Designing a minibinder against a bacterial DUF1642 protein

The target is a bacterial protein containing a DUF1642 domain. Its site is mostly helical, with a hydrophobic patch formed by Ile80, Tyr81, Phe84, Val87, Leu118, Tyr119, Leu121 and Ile125. Around this lie polar residues, including Ser77, Thr78, Glu88 and Arg126, and loops at Lys75–Tyr76 and Thr91–Ser93. All structures and binding effects described here are computed, not measured.

Target sequence: MKVSEAIDRLEVGETVWVKGKVMDKNDTEFPIQIGGKGYALNTRANRDVEISLTEPQAEKVEVPDFVAEWLKTNKYSTDIYDLFQAVEYATDSDGFIPENWKWCGEFYDWVSQESDTLYILSDAIRYGYTVKSKRWVVKAGDYHSTYVDSLTITSEKSRHTISGKEKAHYFTDRSKAEAVATLVDGSVEEV

Starting binder: RLRFRRLSERRRRELEEAARKLDEARRRRPDAEDVIVDVTVGGRRYLLARKDFFYFLRQFRFPRR

Predicted complex (target, then binder):
């Protein structure tokens, strides 16, 4: 986007990227050219300036699969406006959406429970998104299983269970997690 | 903690009209990567891209950080 196109779309405090050309370098400075004007970055004074050697791509927000589905089915700007209107009308005197919120379903529950969901949605629409993969762990008492599948449990090497969610095996297939849970007398928990 | 700002009836109509303009522009150019419309909200003029609309709404619903 060129500057002449951007002036009415930007607000004070927004972060922007500009394309520059490195004209020279040494241990202290490297002069860059932006739009035909030269600037010098000093390696000490400007050490916190962000530089990309490749064209930056906005890091895409990761959204749950039900959010991705909502975004696919609610593509119109009037759909977005209607969501904001619904949230405004539902917001109570404390600024939170109450439990009796009438928009039902997993997406609307997510909107009502999290304070950052509208920021996440705006980033997803502007920059795109990726879909978060669901994962499961097996819990047995206060401990999480490290077994990778039910076949592993029958192996001498894999009979042990280990405490600590950090060391738990994370399943991408719920059926495999259920099989392990059955054998260790545990339960499946979504992460 | 993020709270929604309640909007005046006039501001709501202006924002809803912006949404309608964006949808109409998209219908006329369904193959375009994005569409841009000229809107006036709160006495100020904007060139509003469809993909920026959610950000645009946030500014009027959460005016400062």
């Amino acid at each position: 986007m060129k500057v002449s196109e951007a002036i009415d779309r930007l607000e004070v405090g927004e972060t922007v990227w500009v394309k520059g050309k490195v004209m020279d370098k040494n241990d202290t400075e490297f002069p860059i050219q932006i739009g035909g004007k030269g600037y010098a970055l000093n390696t000490r004074a400007n050490r916190d300036v962000e530089i990309s050697l490749t064209e930056p791509q906005a890091e895409k927000v990761e959204v749950p699969d039900f959010v991705a589905e909502w975004l696919k089915t609610n593509k119109y700007s009037t759909d977005i406006y209607d969501l904001f209107q619904a949230v405004e009308y539902a917001t109570d005197s404390d600024g939170f959406i109450p439990e009796n919120w009438k928009w039902c379903g997993e997406f609307y529950d997510w909107v009502s429970q999290e304070s950052d969901t509208l920021y996440i949605l705006s980033d997803a629409i502007r920059y795109g998104y990726t879909v978060k993969s669901k994962r499961w762990v097996v819990k047995a008492g206060d401990y999480h299983s490290t077994y990778v599948d039910s076949l592993t449990i029958t192996s001498e090497k894999s009979r042990h269970t280990i405490s600590g969610k950090e060391k738990a095996h994370y399943f991408t297939d719920r059926s495999k997690a259920e099989a392990v849970a059955t054998l260790v007398d545990g339960s499946v928990e979504e992460v | 903690r993020l709270r929604f700002r309640r909007l005046s009836e006039r501001r709501r109509r202006e924002l809803e009209e912006a949404a309608r303009k964006l949808d109409e522009a998209r219908r006329r150019r369904p193959d375009a990567e994005d569409v841009i419309v000229d809107v006036t909200v709160g006495g100020r003029r904007y060139l509003l891209a469809r993909k920026d609309f959610f950000y645009f709404l946030r500014q009027f619903r959460f005016p400062r950080r």

The 65-residue binder meets the site with two helices and the loops near its ends. Each variant is compared with the parent, the best design so far. Replacements are always in the binder.

Glu16→Arg/Arg58→Leu is predicted to bind much better. Binder position 16 rests against target Tyr81 either way. Arg58 lies against target Tyr119 and hydrogen-bonds to Ser122, whereas Leu58 gives up that bond and reaches Phe84 and Leu118 as well as Tyr119. A nonpolar side chain plausibly suits this oily patch, though the charge reversal at 16 may also contribute. This variant becomes the parent.

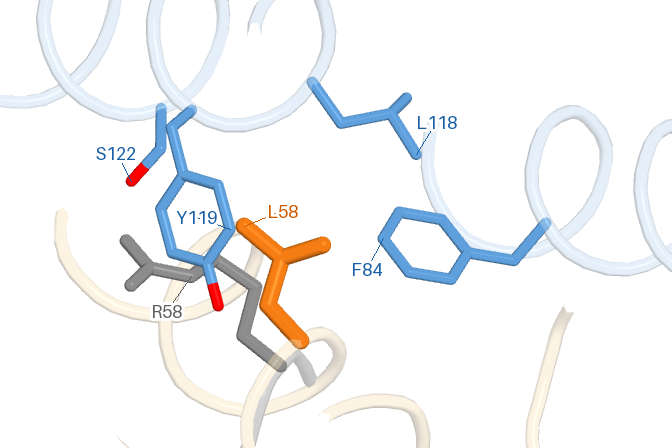
Arg58→Leu beside target Phe84, Leu118, Tyr119 and Ser122, with the old side chain gray, the new one orange and target residues blue. Throughout, dashed lines are the polar contacts of just the one model drawn; the text goes by what most predictions agree on, which may be fewer bonds.

With Leu22→Ala/Phe53→Met/Phe54→Ile/Phe62→Tyr, predicted affinity falls sharply. The parent's Phe54 sits among target Ile80, Leu83, Phe84, Leu118, Leu121, Ser122 and Ile125, but Ile54 reaches only Ile80 and Ser122. Met53 loses target Ile80, and Ala22 scarcely meets Ser77. Tyr62 leaves target Leu118 for Tyr119 and a hydrogen bond to Ser115, which apparently cannot offset the thinner packing.

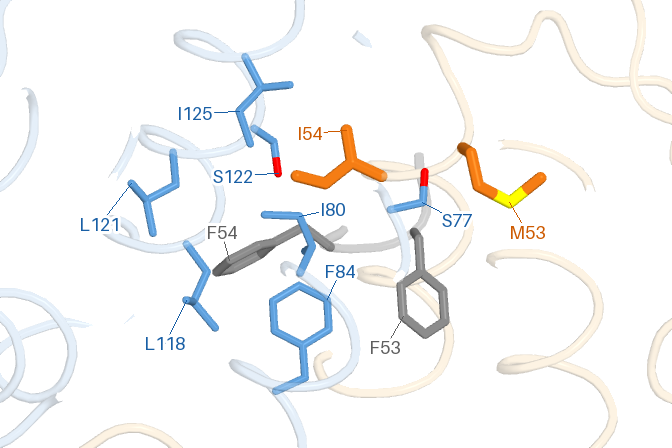
Phe54→Ile and Phe53→Met with target Ser77, Ile80, Phe84, Leu118 and Ile125.

Arg20→Asn/Phe53→Trp/Phe54→Ile/Arg65→Leu ranks far lower. Trp53 adds contact with target Tyr81 and a hydrogen bond to the Ser77 backbone, but Ile54 misses Leu83 and Leu118, and Leu65 lets go of Tyr119. Position 20 remains marginal. A branched isoleucine may fill the hydrophobic patch less well than a flat ring, although it is not tested alone.

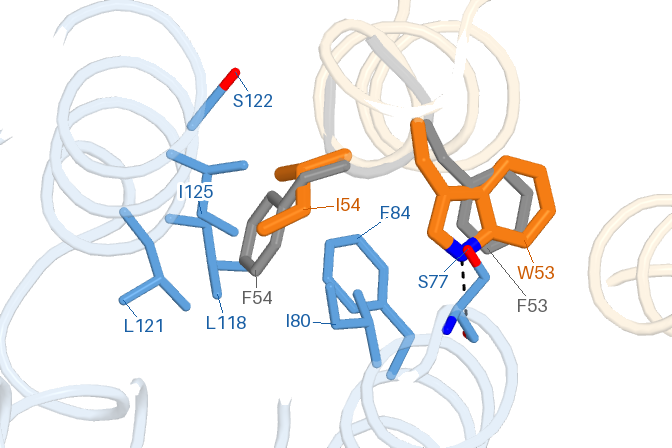
Phe54→Ile and Phe53→Trp near target Ser77, Ile80, Phe84 and Leu118.

The calculation strongly disfavors Leu15→Phe/Phe54→Tyr/Arg61→Lys/Pro63→Asn. Tyr54 keeps most of the old ring's neighbors but brings a hydroxyl into nonpolar surroundings, where burying it may be costly. Lys61 lacks the arginine's salt bridge to target Glu88, and binder Leu57 loses Ile80. Phe15 gains target Phe84, while position 63 makes no lasting contact in either form.

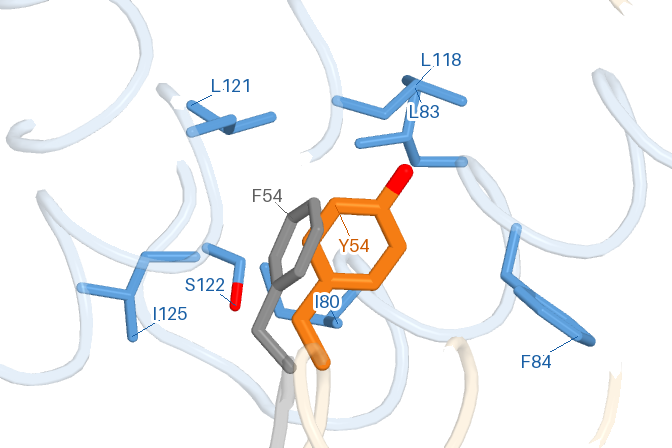
Phe54→Tyr among target Ile80, Leu83, Phe84, Leu118, Leu121, Ser122 and Ile125.

Leu2→Tyr/Ala19→Phe is predicted to bind much worse, and the complex cannot be modelled reliably. In the parent, Leu2 touches target Val87, Ser115 and Leu118, and the small Ala19 sits against Ser77 and Thr78. Either new ring might crowd its surroundings, but there is no trustworthy structure to check.

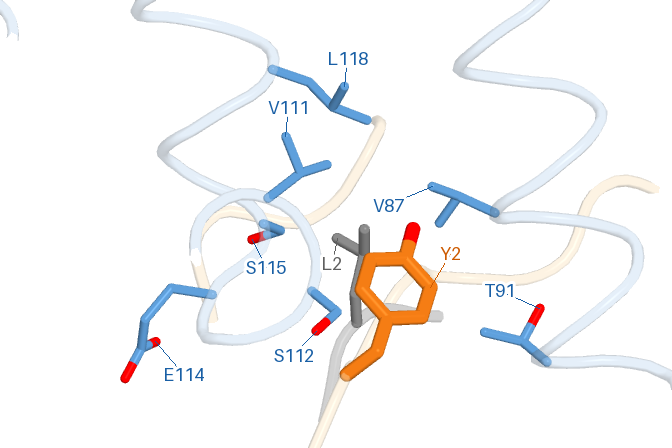
Leu2→Tyr near target Val87, Thr91, Ser115 and Leu118.

Predicted affinity rises with Phe4→Pro/Arg6→Lys/Lys51→Arg/Arg61→Met. Phe4 lies on target Phe84, Val87, Glu88 and Leu118, whereas Pro4 settles on the Thr91–Ser93 loop. Met61 gives up the salt bridge to target Glu88 and spreads across Phe84, Val87, Glu88 and Thr91, so its flexible, nonpolar chain seems to take over much of the surface Phe4 vacates. Arg51 makes fuller contact with target Arg126, Lys6 only grazes Glu88, and binder Leu58 loses Phe84. No single replacement can be credited, and all four carry forward into the new parent.

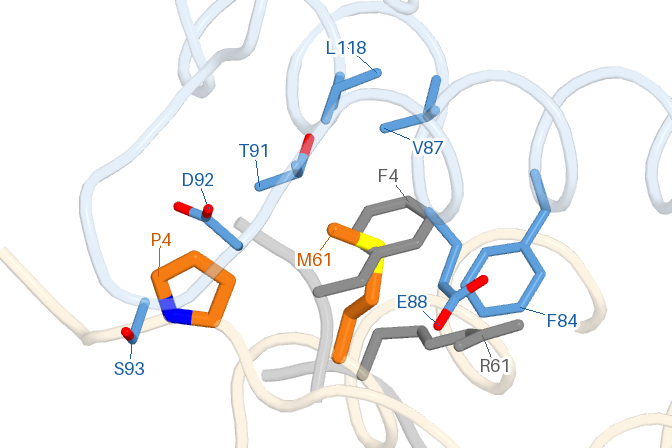
Phe4→Pro and Arg61→Met with target Phe84, Val87, Glu88, Thr91, Asp92 and Ser93.

Leu22→Tyr/Tyr46→Asn ranks much lower. Tyr22 still touches target Ser77, and position 46, in a binder strand, has no steady contact before or after. Yet the binder shifts, pulling its Leu7 off target Phe84 and Glu88 and breaking the hydrogen bond from its Arg26 to the Lys75 backbone. Contacts at the replaced positions do not explain this; the binder's own fold may be disturbed.

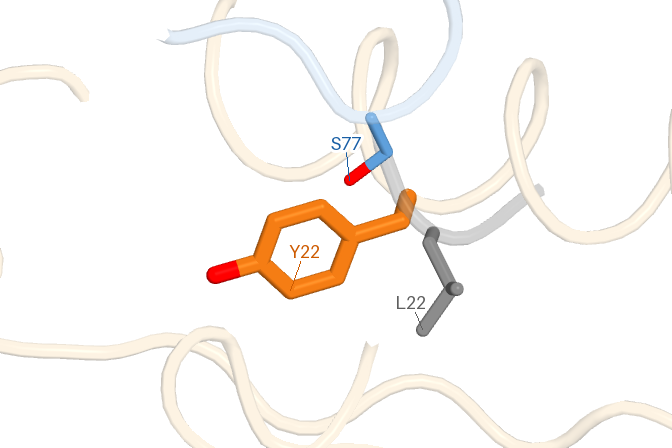
Leu22→Tyr beside target Ser77.

Leu57→Trp/Phe62→Tyr is predicted to bind worse. Leu57 fits against target Ile80, Tyr81 and Phe84, while Trp57 loses Ile80. Position 62 stays on target Leu118. Binder Arg12 and Leu15 also lose their hold on target Tyr81, suggesting that the bulky indole disrupts neighboring contacts.

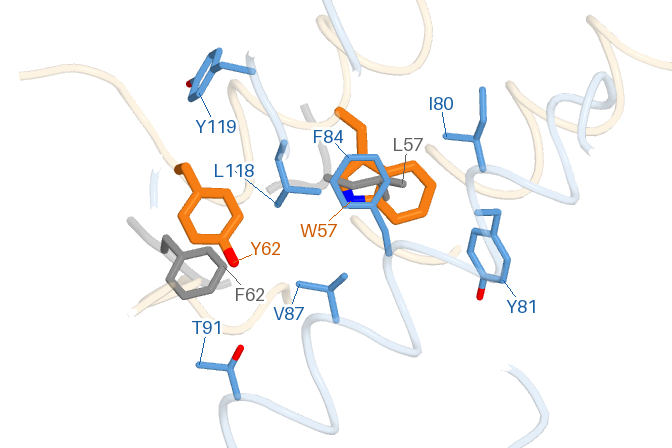
Leu57→Trp and Phe62→Tyr with target Ile80, Tyr81, Phe84 and Leu118.

For Arg20→Tyr/Arg26→Lys/Tyr46→Ile/Arg50→Tyr, predicted affinity falls. Arg26 touches target Lys75 and hydrogen-bonds to its backbone, but the shorter Lys26 makes no lasting contact. Tyr50 preserves its own bond to that backbone, Tyr20 gains contact with target Thr78, and position 46 stays off the interface. Losing the Arg26 anchor may matter, as may binder Leu7 slipping off target Phe84 and Glu88.

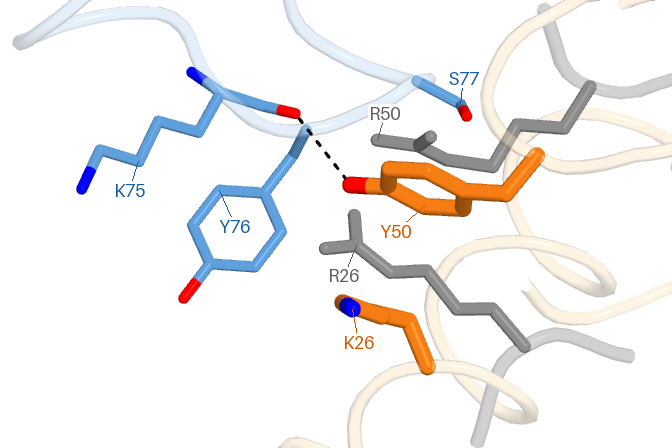
Arg50→Tyr and Arg26→Lys beside target Lys75, Tyr76 and Ser77.

Leu22→Val/Arg51→Met/Leu57→Met/Leu58→Met is strongly disfavored by the calculation, which finds no dependable binding arrangement. The parent's Leu57 and Leu58 cover much of the hydrophobic patch, while its Leu22 and Arg51 meet target Ser77 and Arg126. Methionine is nonpolar too, so shape may count as well as hydrophobicity, but the cause remains uncertain.

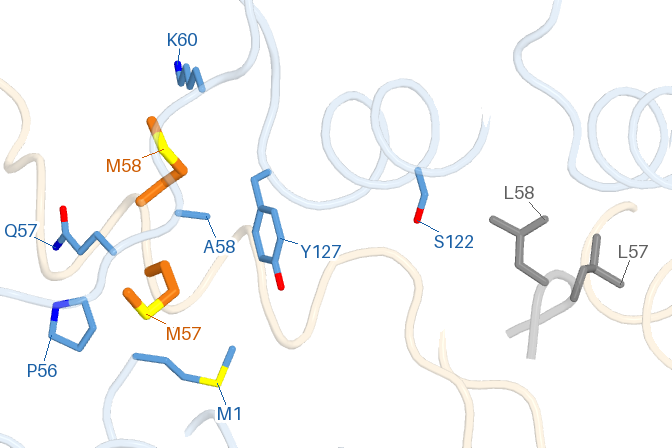
Leu57→Met and Leu58→Met, with the variant laid onto the parent's pose and target residues including Pro56, Gln57, Ser122 and Tyr127 drawn.

Phe53→Val/Gln59→Phe is predicted to bind far worse. Phe53 spans target Ser77, Ile80 and Tyr81, whereas Val53 only brushes Ser77 and Ile80. Phe59 finds no partner, and even Gln59 hardly reaches target Tyr119. The binder moves and its Leu7 loses target Phe84 and Glu88. Valine is probably too short to stand in for the ring.

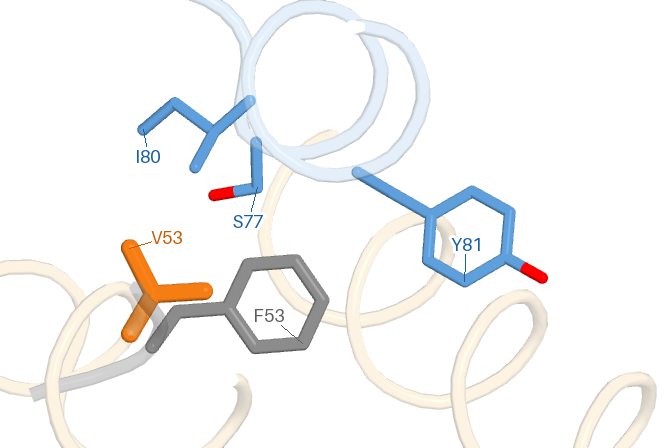
Phe53→Val with target Ser77, Ile80 and Tyr81.

Predicted affinity drops steeply for Leu7→Phe/Leu22→Phe/Phe54→Leu/Leu57→Phe. In a shifted complex, Leu54 retains only target Ile80 and Ser122, and Phe57 only Tyr81. Phe7 keeps target Phe84 but loses the backbone hydrogen bond to Glu88, and Phe22 hardly reaches Ser77. Exchanging leucines and phenylalanines keeps the surface oily but appears to spoil its fit.

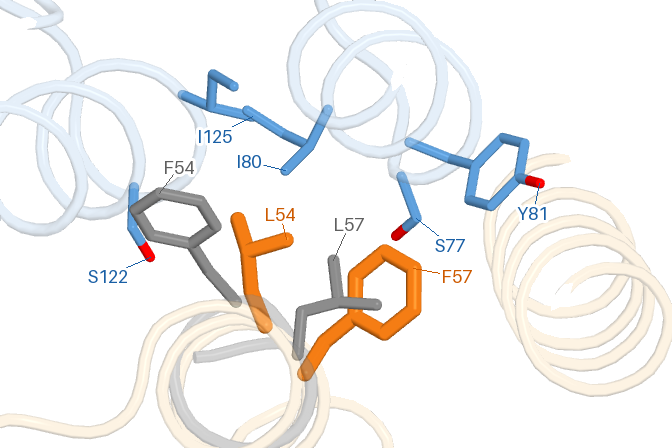
Phe54→Leu and Leu57→Phe near target Ile80, Tyr81, Ser122 and Ile125, with the parent laid onto the new pose.

Ala19→Gln/Leu57→Phe ranks lower. Gln19 leaves target Ser77, gains Tyr81 and hydrogen-bonds to Asp82, while Phe57 loses Phe84. The binder again shifts, detaching its Leu7 from target Phe84 and Glu88. Both side chains are larger than before, and the new hydrogen bond seems not to repay the displacement.

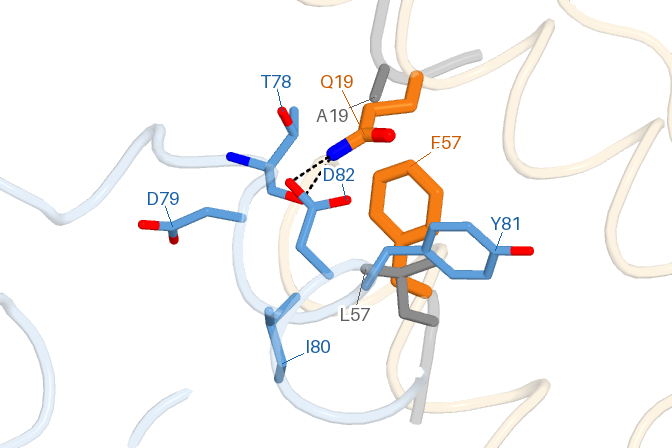
Ala19→Gln and Leu57→Phe near target Thr78, Ile80, Tyr81 and Asp82, with the parent laid onto the new pose.

The variant Arg3→Leu/Leu7→Val/Leu22→Val/Leu57→Gln is predicted to bind much worse. Gln57 only skims target Ile80 and Tyr81, as might be expected of a polar amide on a nonpolar surface. Both valines lose the leucines' contacts, and Leu3 gains just a glancing touch on target Thr91. As the binder repositions, its Phe53 also leaves target Ile80 and Tyr81.

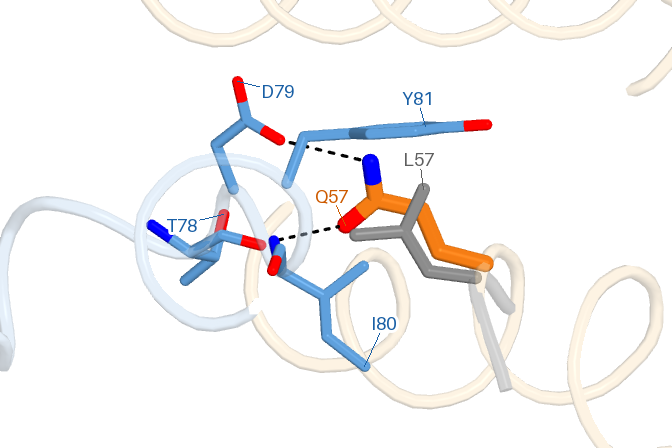
Leu57→Gln beside target Thr78, Asp79, Ile80 and Tyr81, with the parent laid onto the new pose.

Leu7→Asn/Asp23→Tyr ranks far lower and yields no convincing complex. The parent's Asp23 hydrogen-bonds to the backbone of target Ser77 and Thr78 and to the Thr78 side chain. A compact carboxylate suits such a cluster of donors, and tyrosine is unlikely to reproduce it. Asn7 also removes a leucine from target Phe84, so either replacement could be responsible.

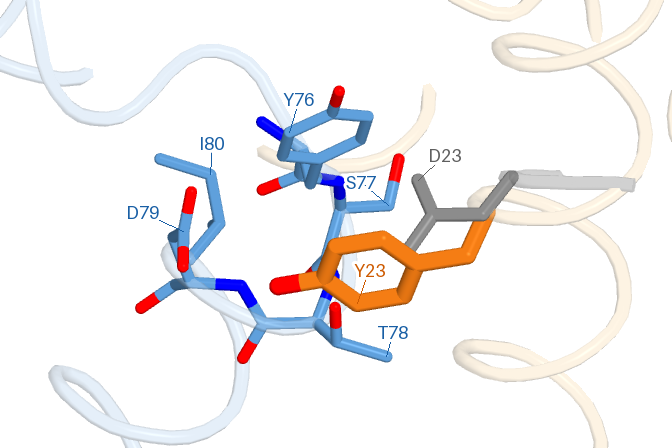
Asp23→Tyr near target Tyr76, Ser77 and Thr78, with the variant laid onto the parent's pose.

Leu7→Ser/Arg12→Trp is disfavored by the calculation. Trp12 trades the salt bridge with target Glu88 for a hydrogen bond and lies across Tyr81, Phe84, Gln85 and Glu88. Ser7, however, loses target Phe84 and nearly all contact with Glu88, and binder Phe53 and Leu57 come off Tyr81. The ring's added contacts seem to come at its neighbors' expense.

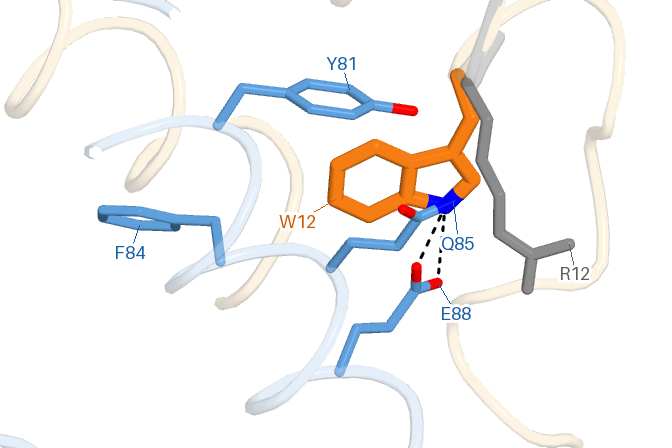
Arg12→Trp with target Tyr81, Phe84, Gln85 and Glu88, with the parent laid onto the new pose.

With Pro4→Val/Leu22→Pro, predicted affinity falls greatly, and the binder's placement becomes uncertain. The parent's Pro4 rests on the target's Thr91–Ser93 loop and its Leu22 on Ser77. Valine may loosen the binder's loop, while proline, lacking a backbone NH, could break the first helix at position 22.

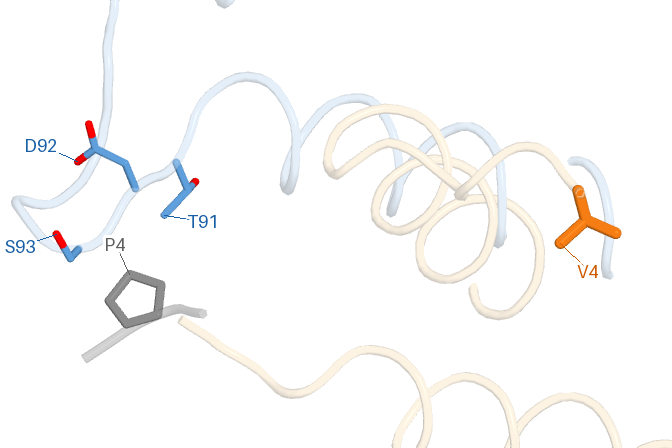
Pro4→Val beside target Thr91, Asp92 and Ser93, with the variant laid onto the parent's pose.

The best design overall combines Glu16→Arg/Arg58→Leu with Phe4→Pro/Arg6→Lys/Lys51→Arg/Arg61→Met. It ranks far higher than the starting binder, and its interface is modelled with confidence.

Final binder: RLRPRKLSERRRRELREAARKLDEARRRRPDAEDVIVDVTVGGRRYLLARRDFFYFLLQFMFPRR

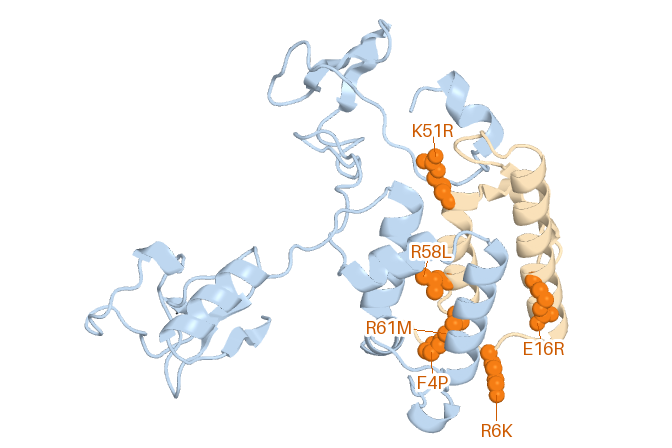
The final complex, with the target pale blue, the binder pale orange and side chains that differ from the start as orange spheres.

Because replacements always come in groups, conclusions about single positions are inferences. The predictions favor a closely fitted nonpolar face on the binder's second helix: phenylalanine at 53 against target Ser77, Ile80 and Tyr81, phenylalanine at 54 between Ile80, Phe84 and the Leu118–Ile125 helix, leucine at 57 on Ile80, Tyr81 and Phe84, leucine at 58 on Leu118 and Tyr119, and methionine at 61 over Phe84 and Val87.

At the rim, they favor binder Pro4 on the target's Thr91–Ser93 loop, Leu7 on Phe84 and Glu88, and a small Ala19 with Leu22 beside Ser77. Polar anchors complete the interface, with binder Asp23 bonding to target Ser77 and Thr78, Arg26 to the Lys75 backbone, Arg12 to Glu88 and Asp52 to Arg126.

The calculations argue against shrinking or enlarging the phenylalanines at binder positions 53 and 54, placing rings or polar groups at 57, enlarging Ala19, and replacing Leu7 or Leu22. They also caution against accepting a new hydrogen bond or ring contact that displaces the packing already in place.